Biochemist: The target is the bacterial cold shock-like protein CspA: MPSGTVKWFNDAKGFGFIQPDGGGADAFAHFSAIQAEGFKTLKEGARVEFELAEGAKGMMAMNIRPDPNTDTQAETSASPTAETGP

The starting antibody Fv, numbered sequentially along each chain, is: VH: QVQLVESGGGVVRPGRSLRLSCAASGFLYIIDWMNWVRQAPGKGLEWVAYILLLDNTKYYRDSVKGRFTISRDDSKNTLYLQMNSLRTEDTAVYYCARSGFTYRNGEAYYVGMDVWGLGTTVTVSS VL: DIVMTQSPLSLSVTPGEPASISCRSSQSVRVSSGHNFLDWYLQKPGHSPQLLIYLASNRASGVPDRFSGSGSGTEYTLKISRVEAEDVGVYYCMQNLGEHDTFGQGTKLEIK

Structure prediction before any mutation:
Amino acid sequence: MPSGTVKWFNDAKGFGFIQPDGGGADAFAHFSAIQAEGFKTLKEGARVEFELAEGAKGMMAMNIRPDPNTDTQAETSASPTAETGP
Amino acid sequence: QVQLVESGGGVVRPGRSLRLSCAASGFLYIIDWMNWVRQAPGKGLEWVAYILLLDNTKYYRDSVKGRFTISRDDSKNTLYLQMNSLRTEDTAVYYCARSGFTYRNGEAYYVGMDVWGLGTTVTVSS
Amino acid sequence: DIVMTQSPLSLSVTPGEPASISCRSSQSVRVSSGHNFLDWYLQKPGHSPQLLIYLASNRASGVPDRFSGSGSGTEYTLKISRVEAEDVGVYYCMQNLGEHDTFGQGTKLEIK
């Protein structure tokens, strides 16, 4: 399963990019693809595992899982666009 | 390359509705954001709404929330702005604009509103 | 919403001379990776807006190198090293970090 580092993530808009290990192109990350309980966000610099999907413009990250060693918690206040589970 | 053409503007009385269209020629990507931006006569630019093409995530400026609806029809490559309960302060030229990303050496860069239409004029007057 | 404040609101410049426009945000639009989510747009008379600068300092395709952007956090500057007649119009900064995109009030540039 591919792994990488969160390049940046915009909590307000719910998207960002992941830099894959091994030098592949940045992969688009949407909050709806994050496999986490509670507030769905990614911390810049966090380590993640994910699946790559090819989109028309570039790579998309799916089933994104934060690596427990580098993503210690969501730090920011809840984004207005971020969903907590039902 | 993408070109955007707005239509549907006109002169209406307060309280009426209009539906603006933005026809895109060329490719829109599912990670692109589509925007409506307006400009009242003699005034500056004002963002109205945007939609993420991936999943139809939508945001509106507070003054139009509940009255305006942004939507799209993928089969026609067309963006819409349904404007209900129009007020005189909604009088403006309405622009359609694309926000997207570009890749350079595998790195993604957010490129703000890099494609704009010519605008369509909405006049709300009694 | 993040408020964007431009100064000056009007600028009259002799051709060939430099011009400088500032933009201040009510809160930082810089993320920890160093990206500044700030654009500059030019609206020439009778035309739609056009993107000049994205991410504070990157020129959009086709924009002359006499245009440059700088700044970080809450303060940003657009500079024109040598103003030409074609540069006349209204310049807007815009932030796109927040949930809602917001523009500055605009700076009208004229040739004197």

How does it sit?

Structural biologist: All the structures and effects here are computed predictions, with no binding measurements behind them. Heavy-chain CDR-H3 covers the target's Phe15, Phe17 and Phe28, while light-chain CDR-L1 meets its Trp8 and Glu44. Heavy-chain Asp32 and light-chain Asp101 form salt bridges with target Lys57 and Lys13, respectively.

Biochemist: What happens with heavy-chain Y103A plus light-chain S32N and S33T?

Structural biologist: Predicted binding is weaker, so the start remains our template. Tyr103 lies against target Asp26 and Gly58, and both serines hydrogen-bond to target Glu44. Losing the ring may matter, but this candidate cannot be placed reliably.

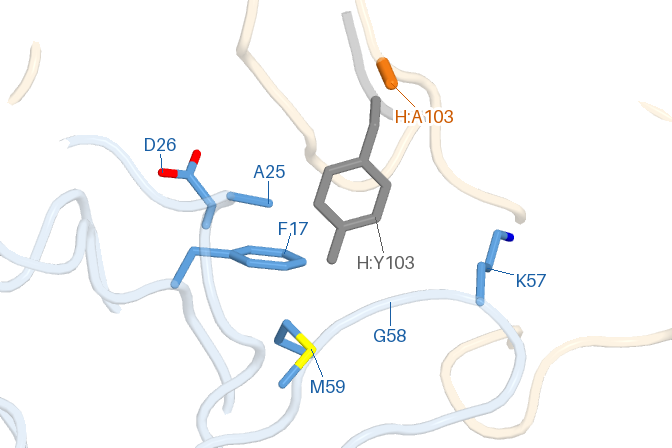
Heavy-chain Y103A overlaid on the template's pose near target Asp26 and Gly58, with the old side chain gray, the new orange and target residues blue. Dashes in these pictures mark polar contacts in a single prediction; a bond that most other predictions lack is treated as absent in the text.

Biochemist: And light-chain S33K?

Structural biologist: Predicted affinity increases, making this the template. Lysine only grazes target Glu44, giving up serine's hydrogen bonds, but light-chain Val31 and His35 gain contacts with target Trp8. The benefit may come from the loop resettling.

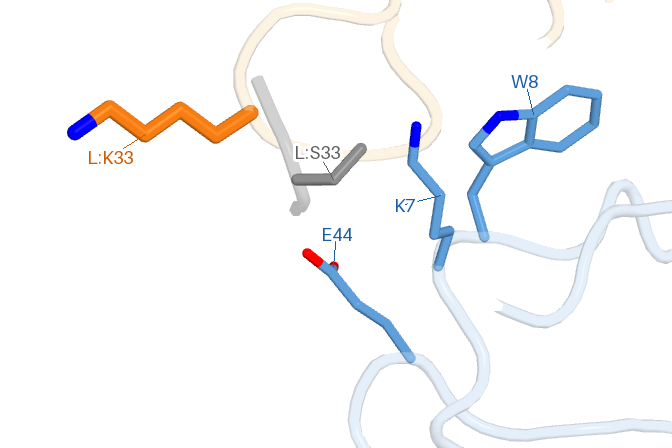
Light-chain S33K near target Lys7, Trp8 and Glu44.

Biochemist: What about heavy-chain Y103W and E107T with light-chain L97Y?

Structural biologist: Together they are predicted to improve binding, and all carry forward. Trp103 keeps the hydrogen bond to target Asp26's backbone, and its larger ring reaches target Phe17 and Lys57. Thr107 gives up a salt bridge to target Lys7, while Tyr97 retains a backbone bond to target Asn10. No mutation can be credited individually.

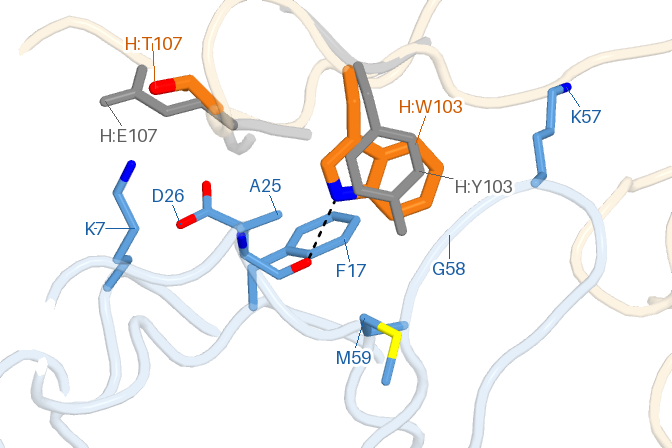
Heavy-chain Y103W and E107T near target Lys7, Phe17 and Asp26, with the earlier binder overlaid on the candidate's pose.

Biochemist: Heavy-chain G106Y?

Structural biologist: It is predicted to be tolerated, but without a gain the template stays. Tyrosine adds packing against target Gly24 and Ala25 and preserves the backbone pairing with target Asp26, which needs no particular side chain.

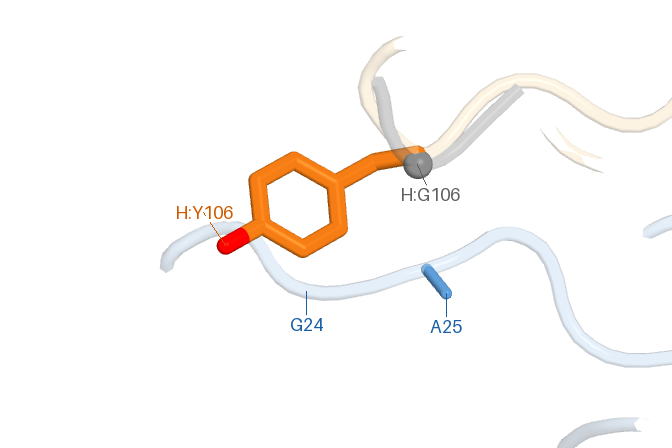
Heavy-chain G106Y beside target Gly24 and Ala25.

Biochemist: How about heavy-chain Y59R with light-chain E99D and D101R?

Structural biologist: Predicted affinity is far lower, so they are dropped. Arg101 replaces the salt bridge to target Lys13 with a nearby like charge, making repulsion a likely cause. Asp99 only brushes target Ala12, and Arg59 makes no lasting contact.

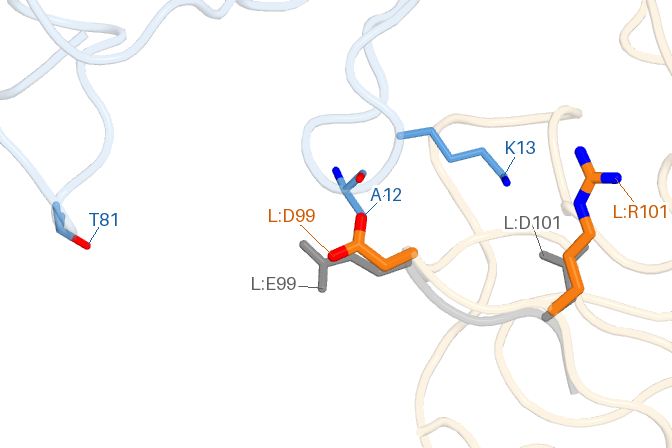
Light-chain E99D and D101R near target Ala12 and Lys13.

Biochemist: Heavy-chain K58I?

Structural biologist: Predicted binding is about the same. Neither residue engages the target consistently, and lysine stays.

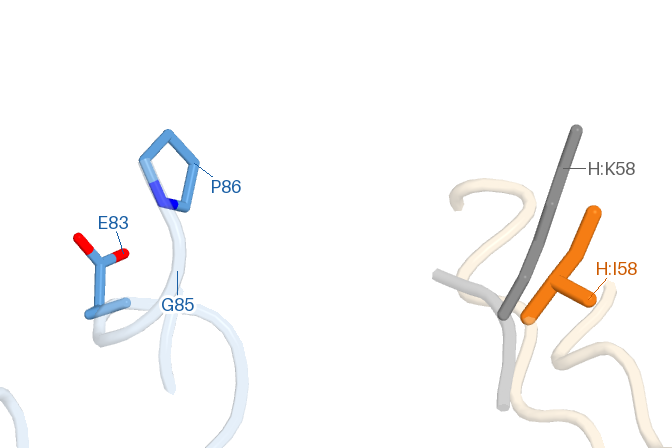
Heavy-chain K58I with target Glu83, Gly85 and Pro86.

Biochemist: What of heavy-chain Y29D and W103Y with light-chain E99F?

Structural biologist: This candidate is predicted to be tolerated, leaving the template unchanged. Asp29 adds hydrogen bonds to the backbone of target Ala56 and Lys57, Tyr103 loses tryptophan's contact with target Phe17, and Phe99 still rests on target Ala12. Gains and losses may cancel.

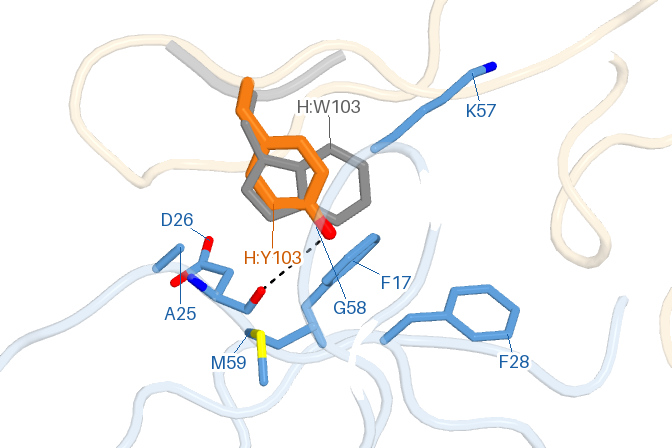
Heavy-chain W103Y near target Phe17, Asp26 and Lys57.

Biochemist: And heavy-chain Y29F alone?

Structural biologist: Predicted affinity holds level, so tyrosine remains. Either ring lies against target Ala56 and Lys57, suggesting the hydroxyl contributes little.

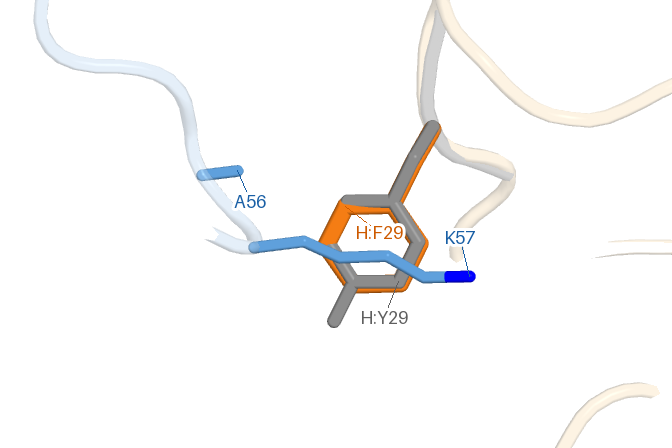
Heavy-chain Y29F beside target Ala56 and Lys57.

Biochemist: Heavy-chain K58H?

Structural biologist: It is predicted to be tolerated, and is not kept. Like lysine and isoleucine, histidine finds no stable partner on the target.

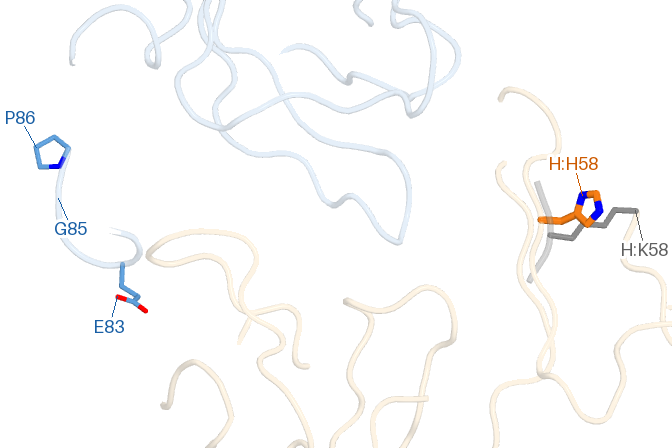
Heavy-chain K58H with target Glu83, Gly85 and Pro86.

Biochemist: Heavy-chain F27Y?

Structural biologist: Predicted binding hardly changes, and the template stands. Phenylalanine merely skims target Ala56 and tyrosine makes no persistent contact, so the position seems peripheral.

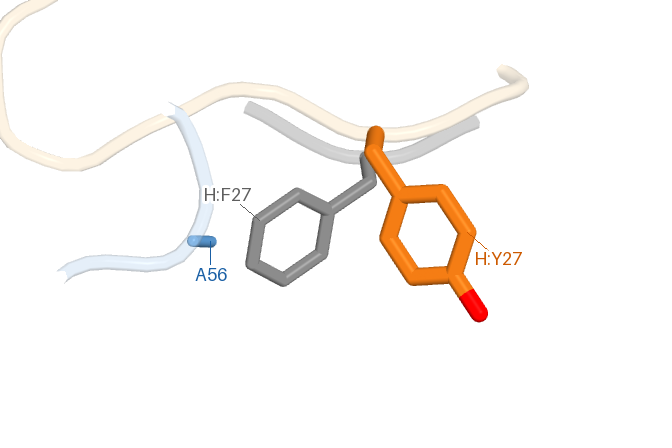
Heavy-chain F27Y near target Ala56.

Biochemist: What does heavy-chain F101I do?

Structural biologist: Predicted binding is stronger, and the mutation joins the template. Isoleucine keeps the packing against target Phe15, Phe17 and Phe28 and the backbone bond to target Lys57. Among other gains, heavy-chain Trp103 now reaches target Phe28. Perhaps the smaller, branched side chain lets its neighbors settle closer to this hydrophobic patch.

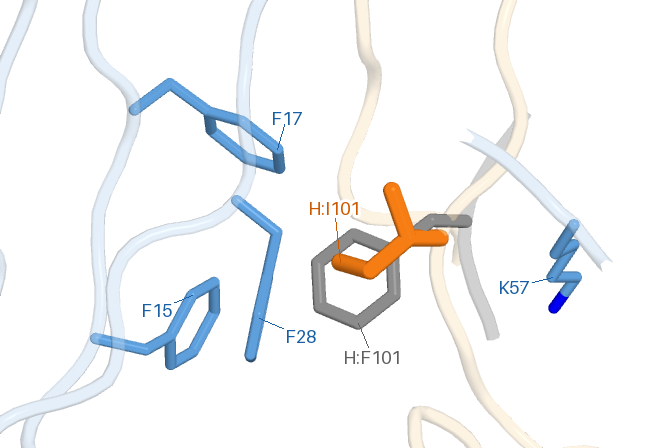
Heavy-chain F101I among target Phe15, Phe17, Phe28 and Lys57.

Biochemist: And heavy-chain Y59R by itself?

Structural biologist: Predicted affinity is similar, so tyrosine stays. Both residues just brush target Ala12. That points toward the light-chain mutations as the trouble in the earlier candidate containing Y59R.

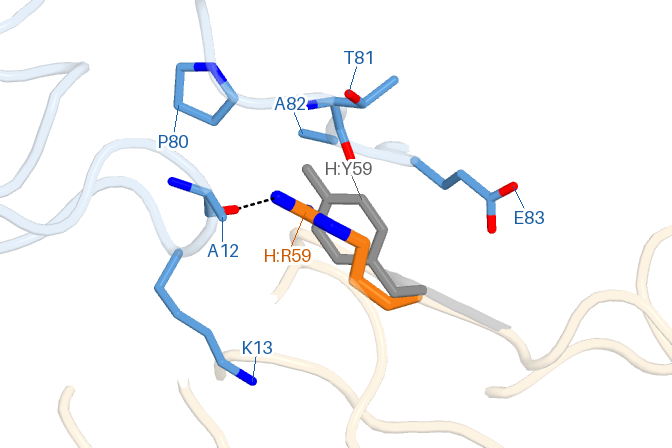
Heavy-chain Y59R near target Ala12 and Lys13, with the earlier binder overlaid on the candidate's pose.

Biochemist: Light-chain V31H?

Structural biologist: It is predicted to impair binding and is dropped. Histidine keeps valine's contact with target Trp8 but trades packing on Asn10 for a hydrogen bond to Phe9's backbone. Although its loop gains other contacts, heavy-chain Ile101 and light-chain Phe37 lose target Phe15, which may outweigh them.

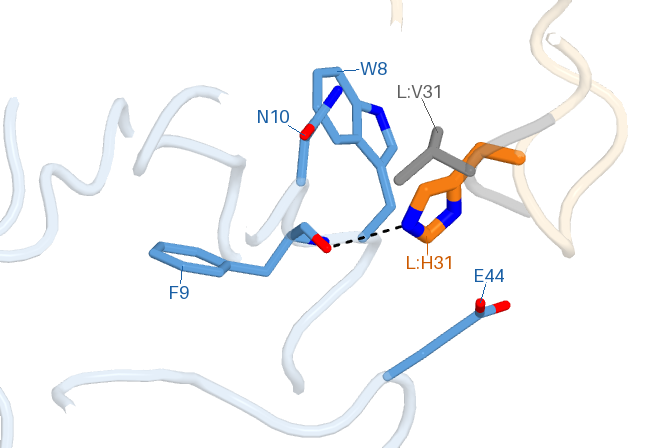
Light-chain V31H near target Trp8, Phe9 and Asn10.

Biochemist: How do heavy-chain Y50R and light-chain S32R and F37R fare?

Structural biologist: They are predicted to be severely damaging, and none is kept. In the template, Tyr50 hydrogen-bonds to target Lys13, Ser32 lies near target Lys7, and Phe37 nestles against target Trp8, Asn10 and Phe15. Arginines could repel the lysines and spoil the aromatic packing, though the candidate's pose is too uncertain to tell.

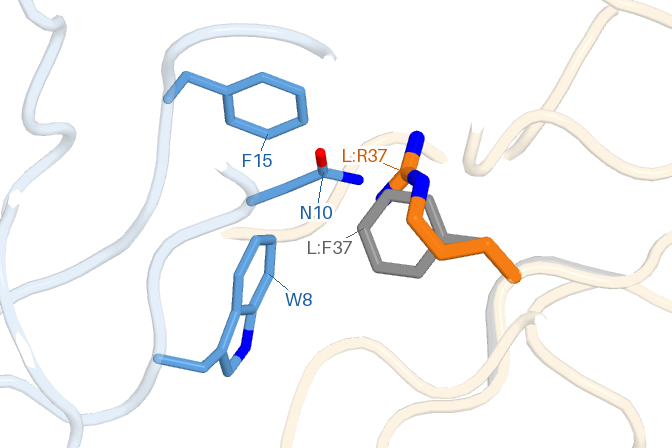
Light-chain F37R overlaid on the template's pose near target Trp8, Asn10 and Phe15.

Biochemist: Light-chain E99R?

Structural biologist: Predicted binding is essentially unchanged, so glutamate remains. It rests on target Ala12, whereas arginine only grazes Ala12 and Lys13. Reversing this charge may cost little because no salt bridge is broken.

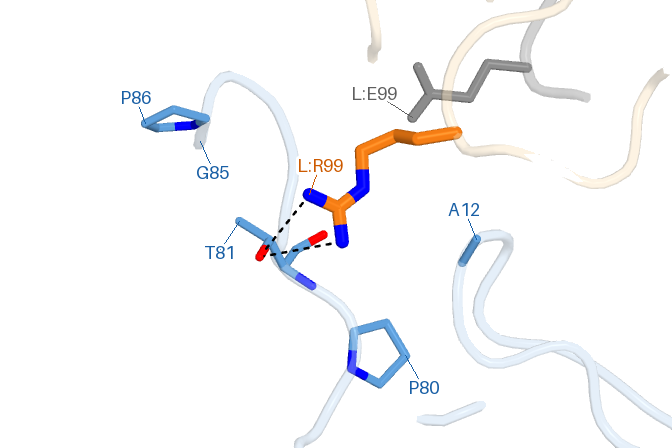
Light-chain E99R near target Ala12.

Biochemist: What about heavy-chain Y110W with light-chain V31A and N96D?

Structural biologist: Predicted affinity decreases, and the template stays. Trp110 still covers target Phe15 and position 96 remains marginal, but Ala31 loses valine's hold on target Trp8 and Asn10. Light-chain Phe37 again loses target Phe15. Shortening valine is a plausible cause, although it is not isolated.

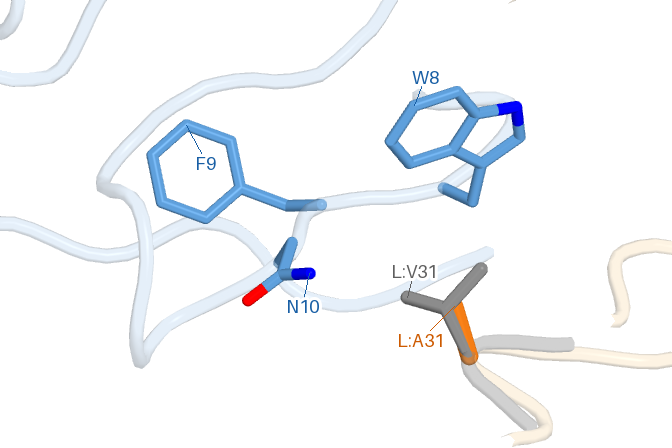
Light-chain V31A near target Trp8, Phe9 and Asn10.

Biochemist: Light-chain G98D?

Structural biologist: It is predicted to be tolerated, without being adopted. The hydrogen bond to target Lys13 uses this residue's backbone and survives the added side chain.

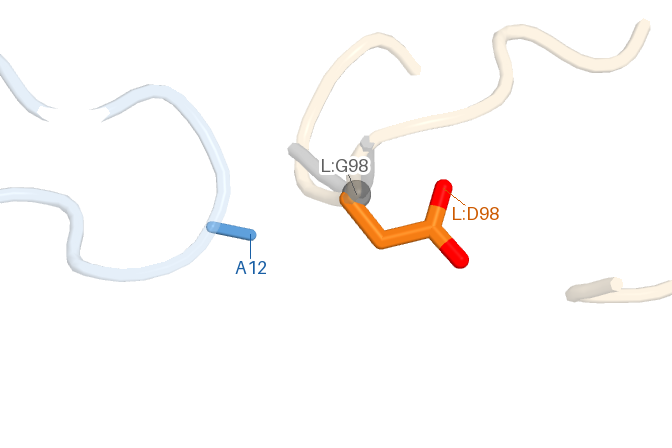
Light-chain G98D beside target Ala12.

Biochemist: Which design comes out best?

Structural biologist: The one carrying heavy-chain F101I, Y103W and E107T with light-chain S33K and L97Y: VH: QVQLVESGGGVVRPGRSLRLSCAASGFLYIIDWMNWVRQAPGKGLEWVAYILLLDNTKYYRDSVKGRFTISRDDSKNTLYLQMNSLRTEDTAVYYCARSGITWRNGTAYYVGMDVWGLGTTVTVSS VL: DIVMTQSPLSLSVTPGEPASISCRSSQSVRVSKGHNFLDWYLQKPGHSPQLLIYLASNRASGVPDRFSGSGSGTEYTLKISRVEAEDVGVYYCMQNYGEHDTFGQGTKLEIK

Its predicted binding is far stronger than the start's, with moderate confidence in the modelled interface.

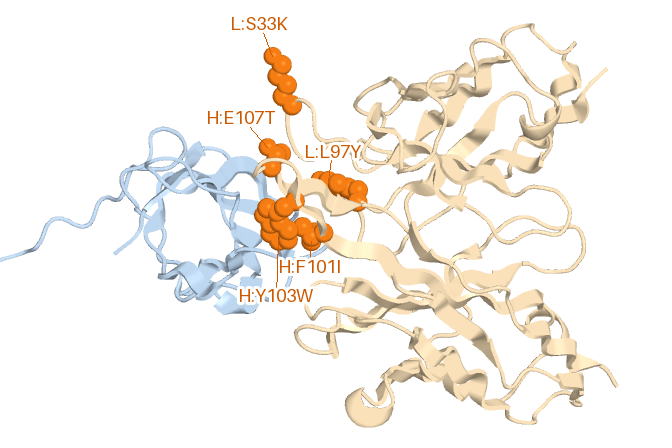
The final complex, with the target pale blue, the binder pale orange and side chains that differ from the start as orange spheres.

Biochemist: So what does this target want?

Structural biologist: The predictions favor hydrophobic cover for its exposed aromatic residues. Over the target's phenylalanines, that means isoleucine in preference to phenylalanine at heavy-chain 101, and probably a large aromatic at 103. Around target Trp8, they favor light-chain Val31 and Phe37, with lysine at 33. The best model also keeps heavy-chain Asp32 opposite target Lys57, and light-chain Asp101 and heavy-chain Tyr50 at target Lys13.

Heavy-chain 27, 58, 59 and 106 and light-chain 98 and 99 look more permissive. The changes to avoid appear to be positive charges replacing the partners of target Lys13, and anything that loosens the packing on target Trp8 and Phe15.